# A helical minibinder against a PspA/IM30 family protein

A single phenylalanine, the only one in the target sequence, lies among small nonpolar side chains on a helical surface bordered by arginines. The target is a PspA/IM30 family protein from unclassified Gemmatimonadota, possibly just one domain of it, and the binder was a 63-residue miniprotein. All structures here were computer models, and all effects on binding were predicted by scoring them rather than measured.

Target sequence: MREAVVDAKVAVAEIQEAIARTERELALERQRLADAERRGRLAGEIQDQETVAVAERFAAKHRERLGVLERKLVAQREELALAQRELDEMQAQLKSAERERPMMEARRSAQEAGDGAAGVDLQDELLKSDMDRAAREAAAARQLEELKKKMRKD

Starting binder: SEEILRKLRAVAREAAEAEERLERRLESGDDLSEDEREQIEEDKEFAGARGNNVERLIARLES

This is the structural model for those sequences.
């Protein structure tokens, strides 16, 4: 369990780093597009058609690169959301196990002292929590597979 | 119109100087990233286009 949490944390961090790189590339391309468009507008005001043509060529290049990067960023953010959800489920399982251990120790101590009536059904509540967690994990796995299929068709 | 020609000649000189400075950066820029090199090349093309346009304006006013 703890090794899987570490692997999931590493996966999330790697996706976050890739997103940060894509965002920096986007910012640079947006700046270059805005500059080319500004230069084209200013050149048009003074009828400098050669500069307008240069500006149009570079603006088209930057728009194309932006489109690619924007689609890449959308896919990366979807990948992050899935990885984060998986990590959250693993962490919830770890927290439930940590709560269960003290409760089981307290229950064992009470049983050794001859407690027959104080056993409010803590075991049923822990079982419900485990079943709910398993159901959420199964749902998340199904959603991940469906999203992967949609991303492939794009 | 003599003042206009003087201003245009100053703009032409500035465009040529900018183009030369940018070319020198490309030639001596061992530490330039690929992104920085592309930006400098783009700026150099703009400086060249501006210089060409101003030279055409000067030629029309002198004819």
């Amino acid at each position: 369990m703890r090794e899987a949490v570490v692997d999931a944390k590493v996966a999330v961090a790697e996706i976050q780093e890739a997103i940060a790189r894509t965002e920096r590339e986007l910012a640079l391309e947006r700046q270059r597009l805005a500059d080319a468009e500004r230069r084209g507008r200013l050149a048009g005001e003074i009828q400098d058609q050669e500069t307008v043509a240069v500006a149009e060529r570079f603006a088209a290049k930057h728009r194309e690169r932006l489109g690619v990067l924007e689609r890449k960023l959308v896919a990366q953010r979807e990948e992050l959301a899935l990885a984060q959800r998986e990590l959250d489920e693993m962490q919830a399982q770890l927290k439930s196990a940590e709560r269960e251990r003290p409760m089981m120790e307290a229950r064992r101590s009470a049983q050794e002292a001859g407690d027959g009536a104080a056993g409010v059904d803590l075991q049923d509540e822990l079982l419900k929590s485990d079943m709910d967690r398993a159901a959420r994990e199964a749902a998340a796995a199904r959603q991940l597979e469906e999203l992967k299929k949609k991303m492939r068709k794009d | 119109s003599e003042e206009i020609l003087r201003k245009l000649r100053a703009v032409a000189r500035e465009a040529a100087e900018a183009e030369e400075r940018l070319e020198r950066r490309l030639e001596s820029g061992d530490d330039l990233s690929e992104d920085e090199r592309e930006q400098i090349e783009e700026d150099k093309e703009f400086a060249g286009a501006r210089g060409n346009n101003v030279e055409r304006l000067i030629a029309r006013l002198e004819s």

The binder's second helix ran along the site. One end faced the target's Leu28, Arg32, His62 and Arg65. The middle lay against that phenylalanine, Phe58, and nearby Thr51, Val54 and Ala55, while the other end reached the target's Asp48 and Glu50. Each candidate was made from the best design so far, called the reference, and compared with it.

## The contacts around target Glu50

The first candidate carried N52R. Binder Asn52 had rested against the target's Glu50 and hydrogen-bonded to it. The score rated the two designs about equal, so the reference stayed. Arginine kept the packing and formed a salt bridge with Glu50, and binder Glu42 gained another with target Lys61. Exposed ion pairs compete with water, which may explain why they added so little.

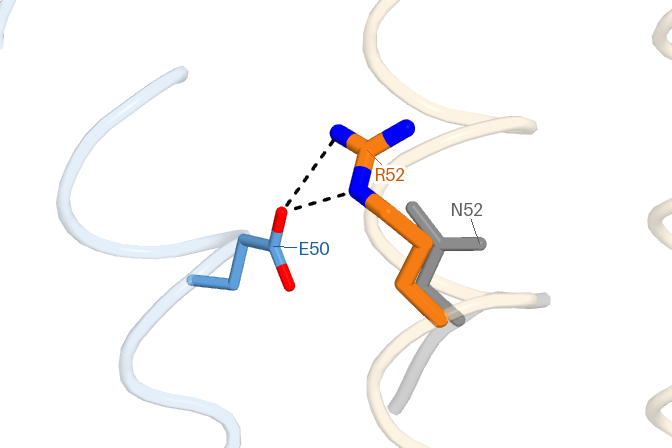
N52R beside target Glu50, with the old side chain in gray, the new one in orange and target residues in blue. Throughout, dashed lines are the polar contacts of just the one model drawn; the discussion ignores those that don't recur across predictions.

A49P replaced a binder alanine that packed against target Glu50 and Thr51. This candidate was far inferior by the score. Proline touched the same two residues, but binder Asn52 lost its hydrogen bond to Glu50. Lacking an amide hydrogen, proline probably distorted the helix where it ran close to the target.

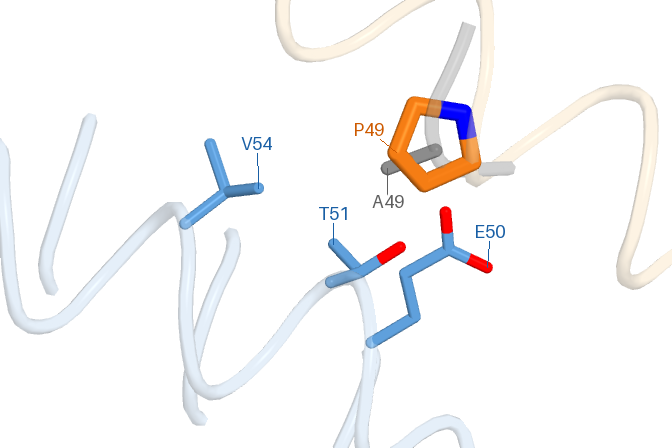
A49P with target Glu50, Thr51 and Val54.

## The acidic face and its neighbors

E38K/E42Q changed two binder glutamates. Glu38 had formed salt bridges with target Arg32 and Arg65. Glu42 had packed on Phe58 and hydrogen-bonded to His62, while lying near the target's similarly charged Asp35. The score judged the pair greatly inferior. Gln42 kept both contacts and added a hydrogen bond to target Asp35, but Lys38 lay against Arg32 and brought positive charge near Arg65. Binder Phe46 also lost touch with Phe58. Charge reversal was a plausible cause, although neither edit was tested alone.

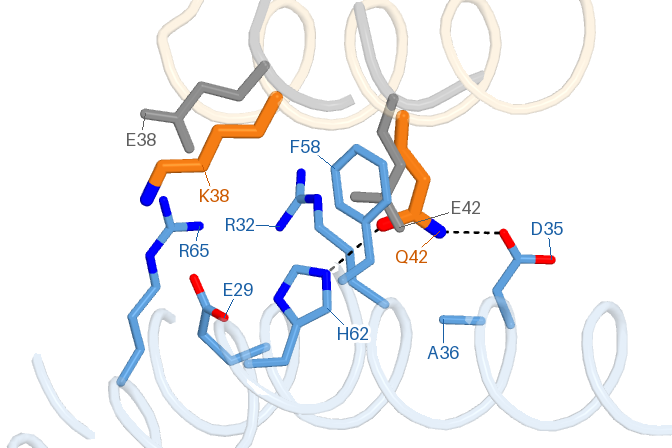
E38K/E42Q with target Arg32, Asp35, Phe58, His62 and Arg65.

E38Y/E45V replaced binder Glu38, the partner of those two arginines, and Glu45, which paired with target Arg57 and packed on Phe58. The result was much inferior by the score. Tyr38 lay against Arg32, His62 and Arg65, and Val45 against Val54 and Phe58. Binder Asp35 picked up a salt bridge to Arg32, but the new contacts apparently did not repay the loss of both glutamates.

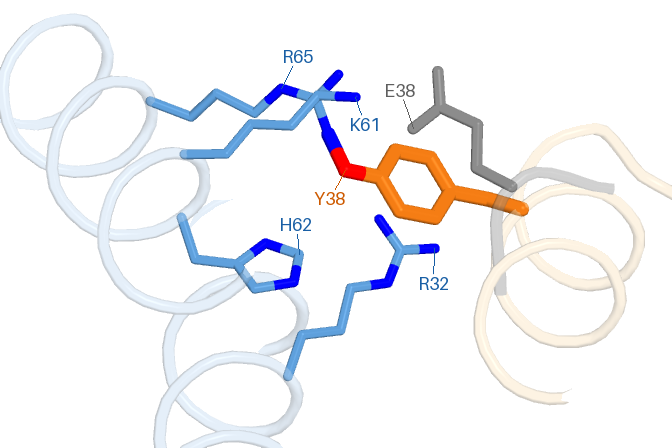
The E38Y edit of E38Y/E45V, with target Arg32, Lys61, His62 and Arg65.

In E42H/E45W, rings replaced the two binder glutamates that flanked target Phe58 and reached His62 and Arg57. By the score, this candidate was inferior by a wide margin. Its placement on the target was too uncertain for contacts to be assigned, so the cause remained open.

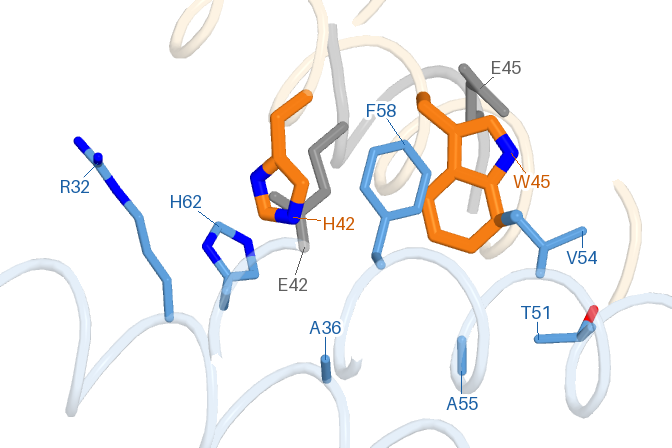
E42H/E45W with target Val54, Phe58 and His62.

E42Y/E45K edited the same pair, Glu42 beside target His62 and Glu45 beside Arg57. It too proved far inferior, and no reliable binding arrangement emerged. Both candidates had removed two negative charges facing an arginine-rich surface, a possible common cause, but both had also put a ring at position 42.

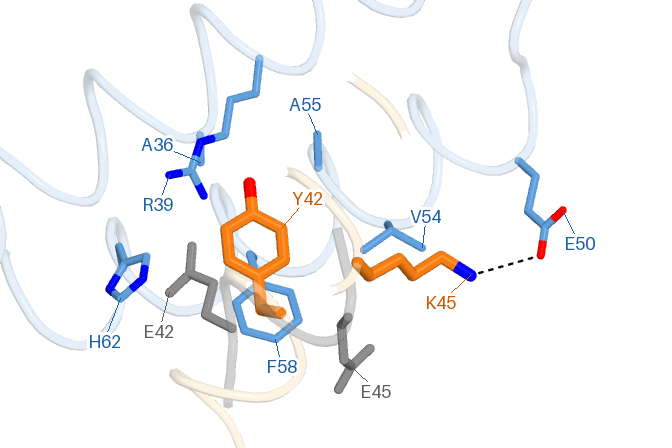
E42Y/E45K with target Arg39, Val54, Phe58 and His62.

E38I changed only the binder glutamate that bridged target Arg32 and Arg65. The score found it plainly inferior. Isoleucine merely packed on Arg32, and binder Gln39 lost its hydrogen bond and packing there, although binder Asp35 gained a salt bridge to that arginine. This single edit suggested that position 38 was better served by a carboxylate than by nonpolar contact.

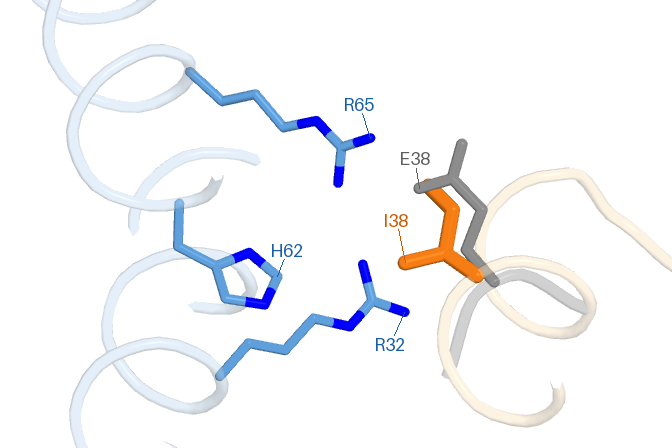
E38I with target Arg32, His62 and Arg65.

E38I/R50T combined the same replacement of Glu38 with an edit to binder Arg50, which only grazed target Ile46, Asp48 and Thr51. The candidate was far inferior by the score and could not be placed with confidence. Since E38I alone had cost less, R50T seemed to add a penalty that the arginine's sparse contacts did not explain.

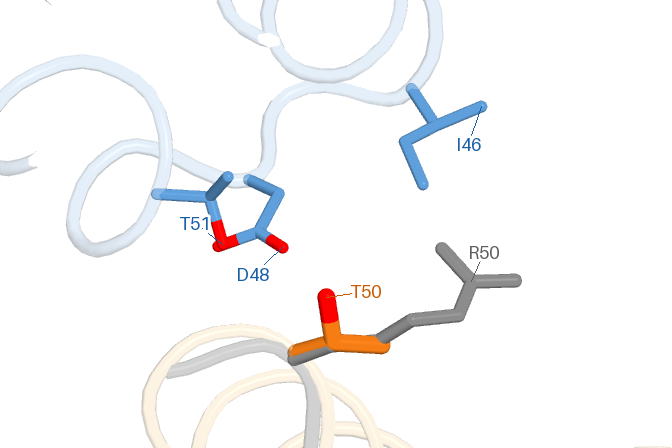
The R50T edit of E38I/R50T, laid onto the reference pose, with target Ile46, Asp48 and Thr51.

E38V/E42D took away binder Glu38's salt bridges and shortened Glu42, the neighbor of target Phe58 and His62. The score again marked the candidate as greatly inferior, and the model gave no dependable interface. Valine could not pair with arginine, and aspartate may have fallen short of His62, but their effects could not be separated.

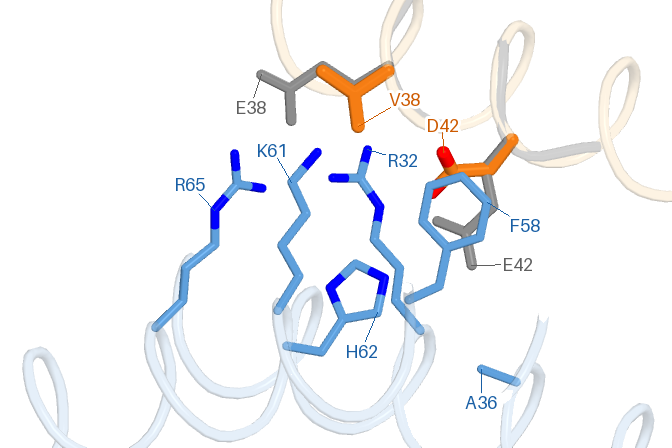
E38V/E42D laid onto the reference pose, with target Arg32, Phe58, His62 and Arg65.

## Along the length of the binding helix

A49V/R56W enlarged binder Ala49, which sat against target Glu50 and Thr51, and replaced Arg56, which formed a salt bridge with Glu50. This design was much inferior by the score, with no trustworthy pose. Crowding by the branched valine, loss of the ion pair, or both could have been responsible.

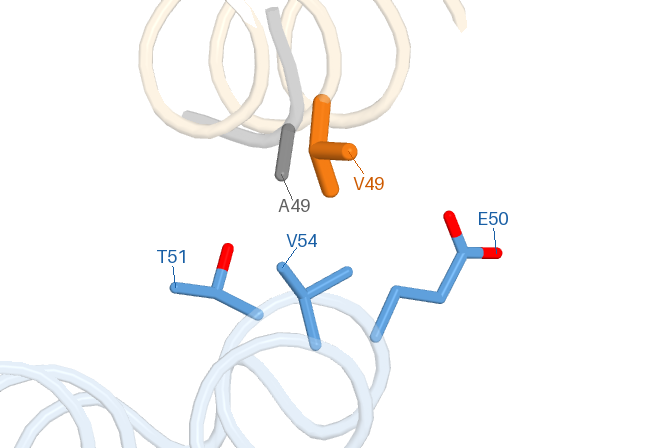
The A49V edit of A49V/R56W, with target Glu50, Thr51 and Val54.

D35S altered the binder's Asp35, which packed on target Leu28 and made a backbone hydrogen bond with Arg32. The candidate was superior by the score and became the reference. Serine gave up the Leu28 contact, kept the backbone bond and added another hydrogen bond to Arg32. A small neutral hydroxyl may have suited this spot because it could engage the arginine without holding a charge against leucine.

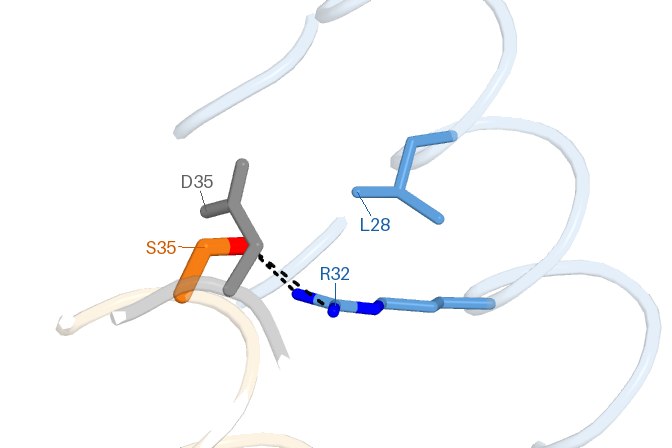
D35S with target Leu28 and Arg32.

E45W was then made alone on the Ser35 reference, replacing the binder glutamate that touched target Arg57 and Phe58. The score was essentially unchanged, and the edit was not kept. The binder shifted, with tryptophan settling on Thr51 and Val54. Binder Glu42 gained a salt bridge to Lys61, and Asn53 gained contacts with target Ile46 and Asp48, while binder Gln39, Phe46 and Ala49 each lost a contact. Gains and losses apparently balanced. The Arg57 bridge was therefore replaceable here, hinting that the edit at 42 had contributed to the earlier result with E42H/E45W.

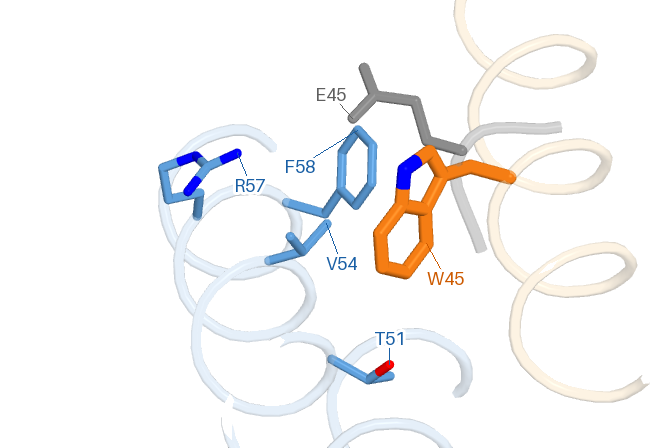
E45W with target Thr51, Val54, Arg57 and Phe58.

E38D/N53H shortened binder Glu38, which in this reference paired only with target Arg65, and replaced Asn53, which packed on target Asp48. By the score this pair was superior, and both edits joined Ser35 in the reference. Asp38 kept the salt bridge and His53 kept the packing, while binder Phe46 lost contact with Phe58. Those contacts did not explain the gain, and neither edit could be credited alone. Unlike the other replacements at 38, however, aspartate preserved the negative charge.

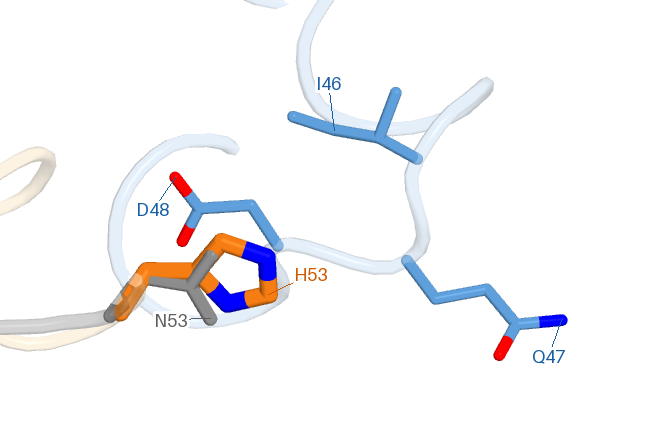
The N53H edit of E38D/N53H, with target Ile46, Gln47 and Asp48.

## The nonpolar center and its surroundings

R50I replaced a binder arginine that only brushed target Asp48 and Thr51. The score placed it far below the reference, and the model found no convincing way to dock it. As with R50T, the contacts offered little explanation. Arginine may have supplied useful charge near Asp48, or supported the helix better than the β-branched isoleucine and threonine.

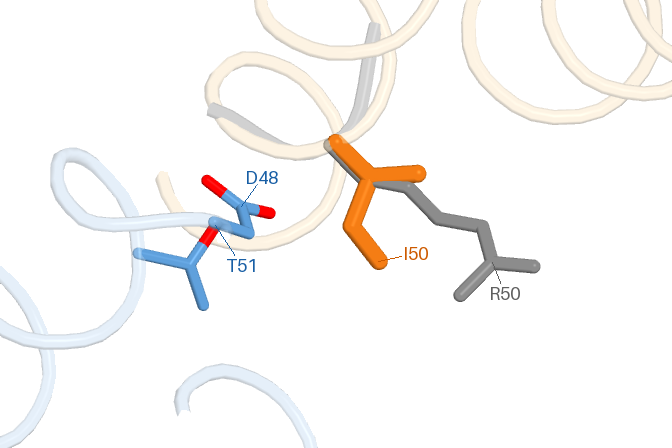
R50I laid onto the reference pose, with target Asp48 and Thr51.

F46I edited the binder's central phenylalanine, which packed against target Arg39, Thr51, Val54 and Ala55. The candidate was clearly inferior by the score. Isoleucine retained three of those partners but no longer reached Thr51, although binder Arg50 gained a backbone hydrogen bond to it. The smaller side chain probably covered the patch less fully than the flat ring.

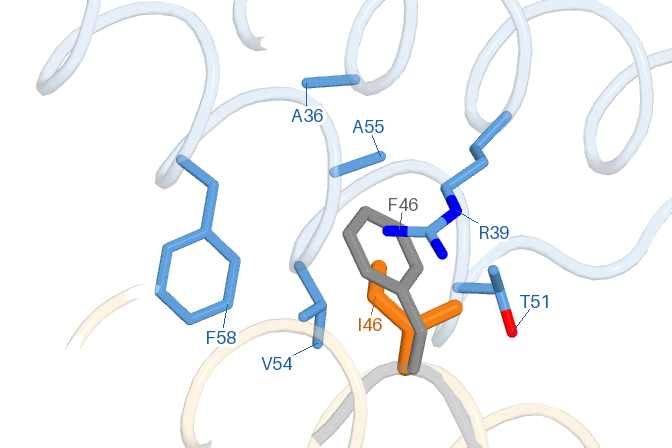
F46I with target Arg39, Thr51, Val54 and Ala55.

F46N put a small amide in place of the same ring, between target Arg39 and the patch of Thr51, Val54 and Ala55. Here the score was far inferior. Asparagine touched only Arg39, and binder Asp43 lost its salt bridge to that residue. The order of phenylalanine, isoleucine and asparagine suggested that both size and hydrophobicity mattered.

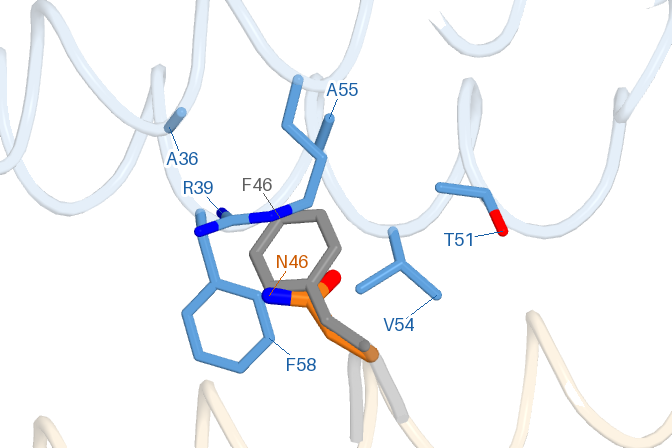
F46N with target Arg39, Thr51, Val54 and Ala55.

F46I/A49T replaced that central ring together with binder Ala49, the neighbor of target Glu50 and Thr51. The combination was greatly inferior by the score. Binder Ile46 now packed on Arg39 and Phe58, and Thr49 kept alanine's partners. Binder Asp38 and Glu42 gained salt bridges to Lys61, but Asn52 lost its hold on Glu50 and Ser35 its backbone bond to Arg32. The deficit exceeded that of F46I alone, suggesting that threonine's extra bulk disturbed the helix's seating.

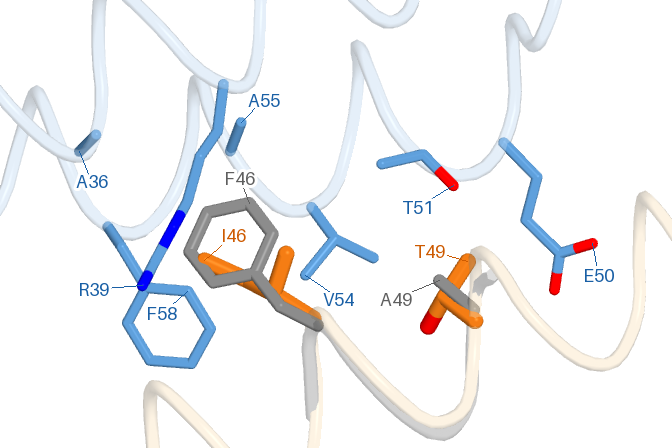
F46I/A49T with target Arg39, Glu50, Thr51 and Phe58.

## The binder's loop

D30G changed a binder loop residue that made no steady contact with the target. The candidate was about level with the reference by the score and was not adopted. Glycine made no lasting contact either, consistent with a position outside the interface.

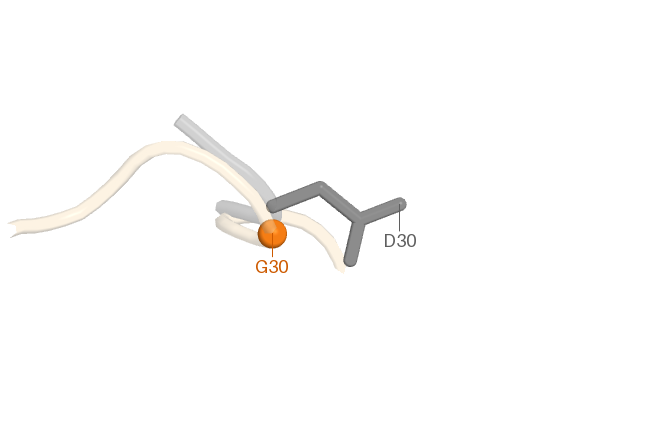
D30G, with no target residue near enough to be drawn.

## The interface as a whole

The best design overall carried D35S/E38D/N53H. It was far superior to the starting binder by the score, and its interface was predicted with confidence.

Final binder: SEEILRKLRAVAREAAEAEERLERRLESGDDLSESERDQIEEDKEFAGARGNHVERLIARLES

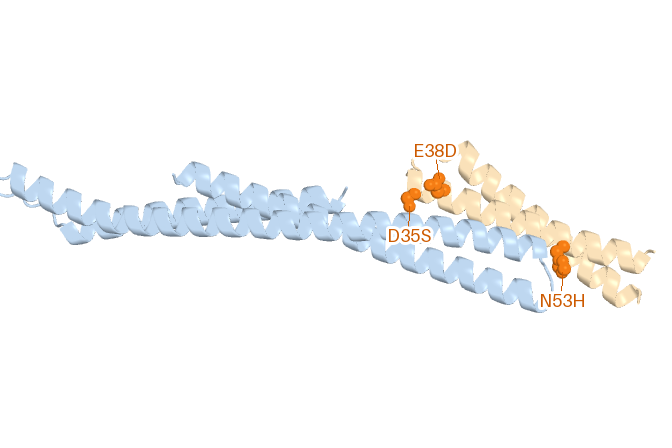
The final complex, with the target in pale blue, the binder in pale orange and the side chains that differ from the start as orange spheres.

The predictions favored a large hydrophobic ring at binder position 46, covering target Arg39, Thr51, Val54 and Ala55, with a small alanine at 49. At the basic end of the site they favored serine at 35, bonded to target Arg32, and an acid at 38, paired with Arg65. Binder Glu42 against Phe58 and His62 appeared worth keeping, although it was never edited alone.

Binder Gln39 and Asp43 remained untested partners of target Arg32 and Arg39. At the acidic end, the favored design had Asn52 and Arg56 facing target Glu50, His53 against Asp48, and arginine at 50 despite its light contact. Tryptophan at 45, arginine at 52 and glycine at 30 were tolerated without predicted gain. The predictions argued against removing the negative charge at 38, shrinking the ring at 46, and placing proline or a β-branched residue at 49 or a β-branched residue at 50.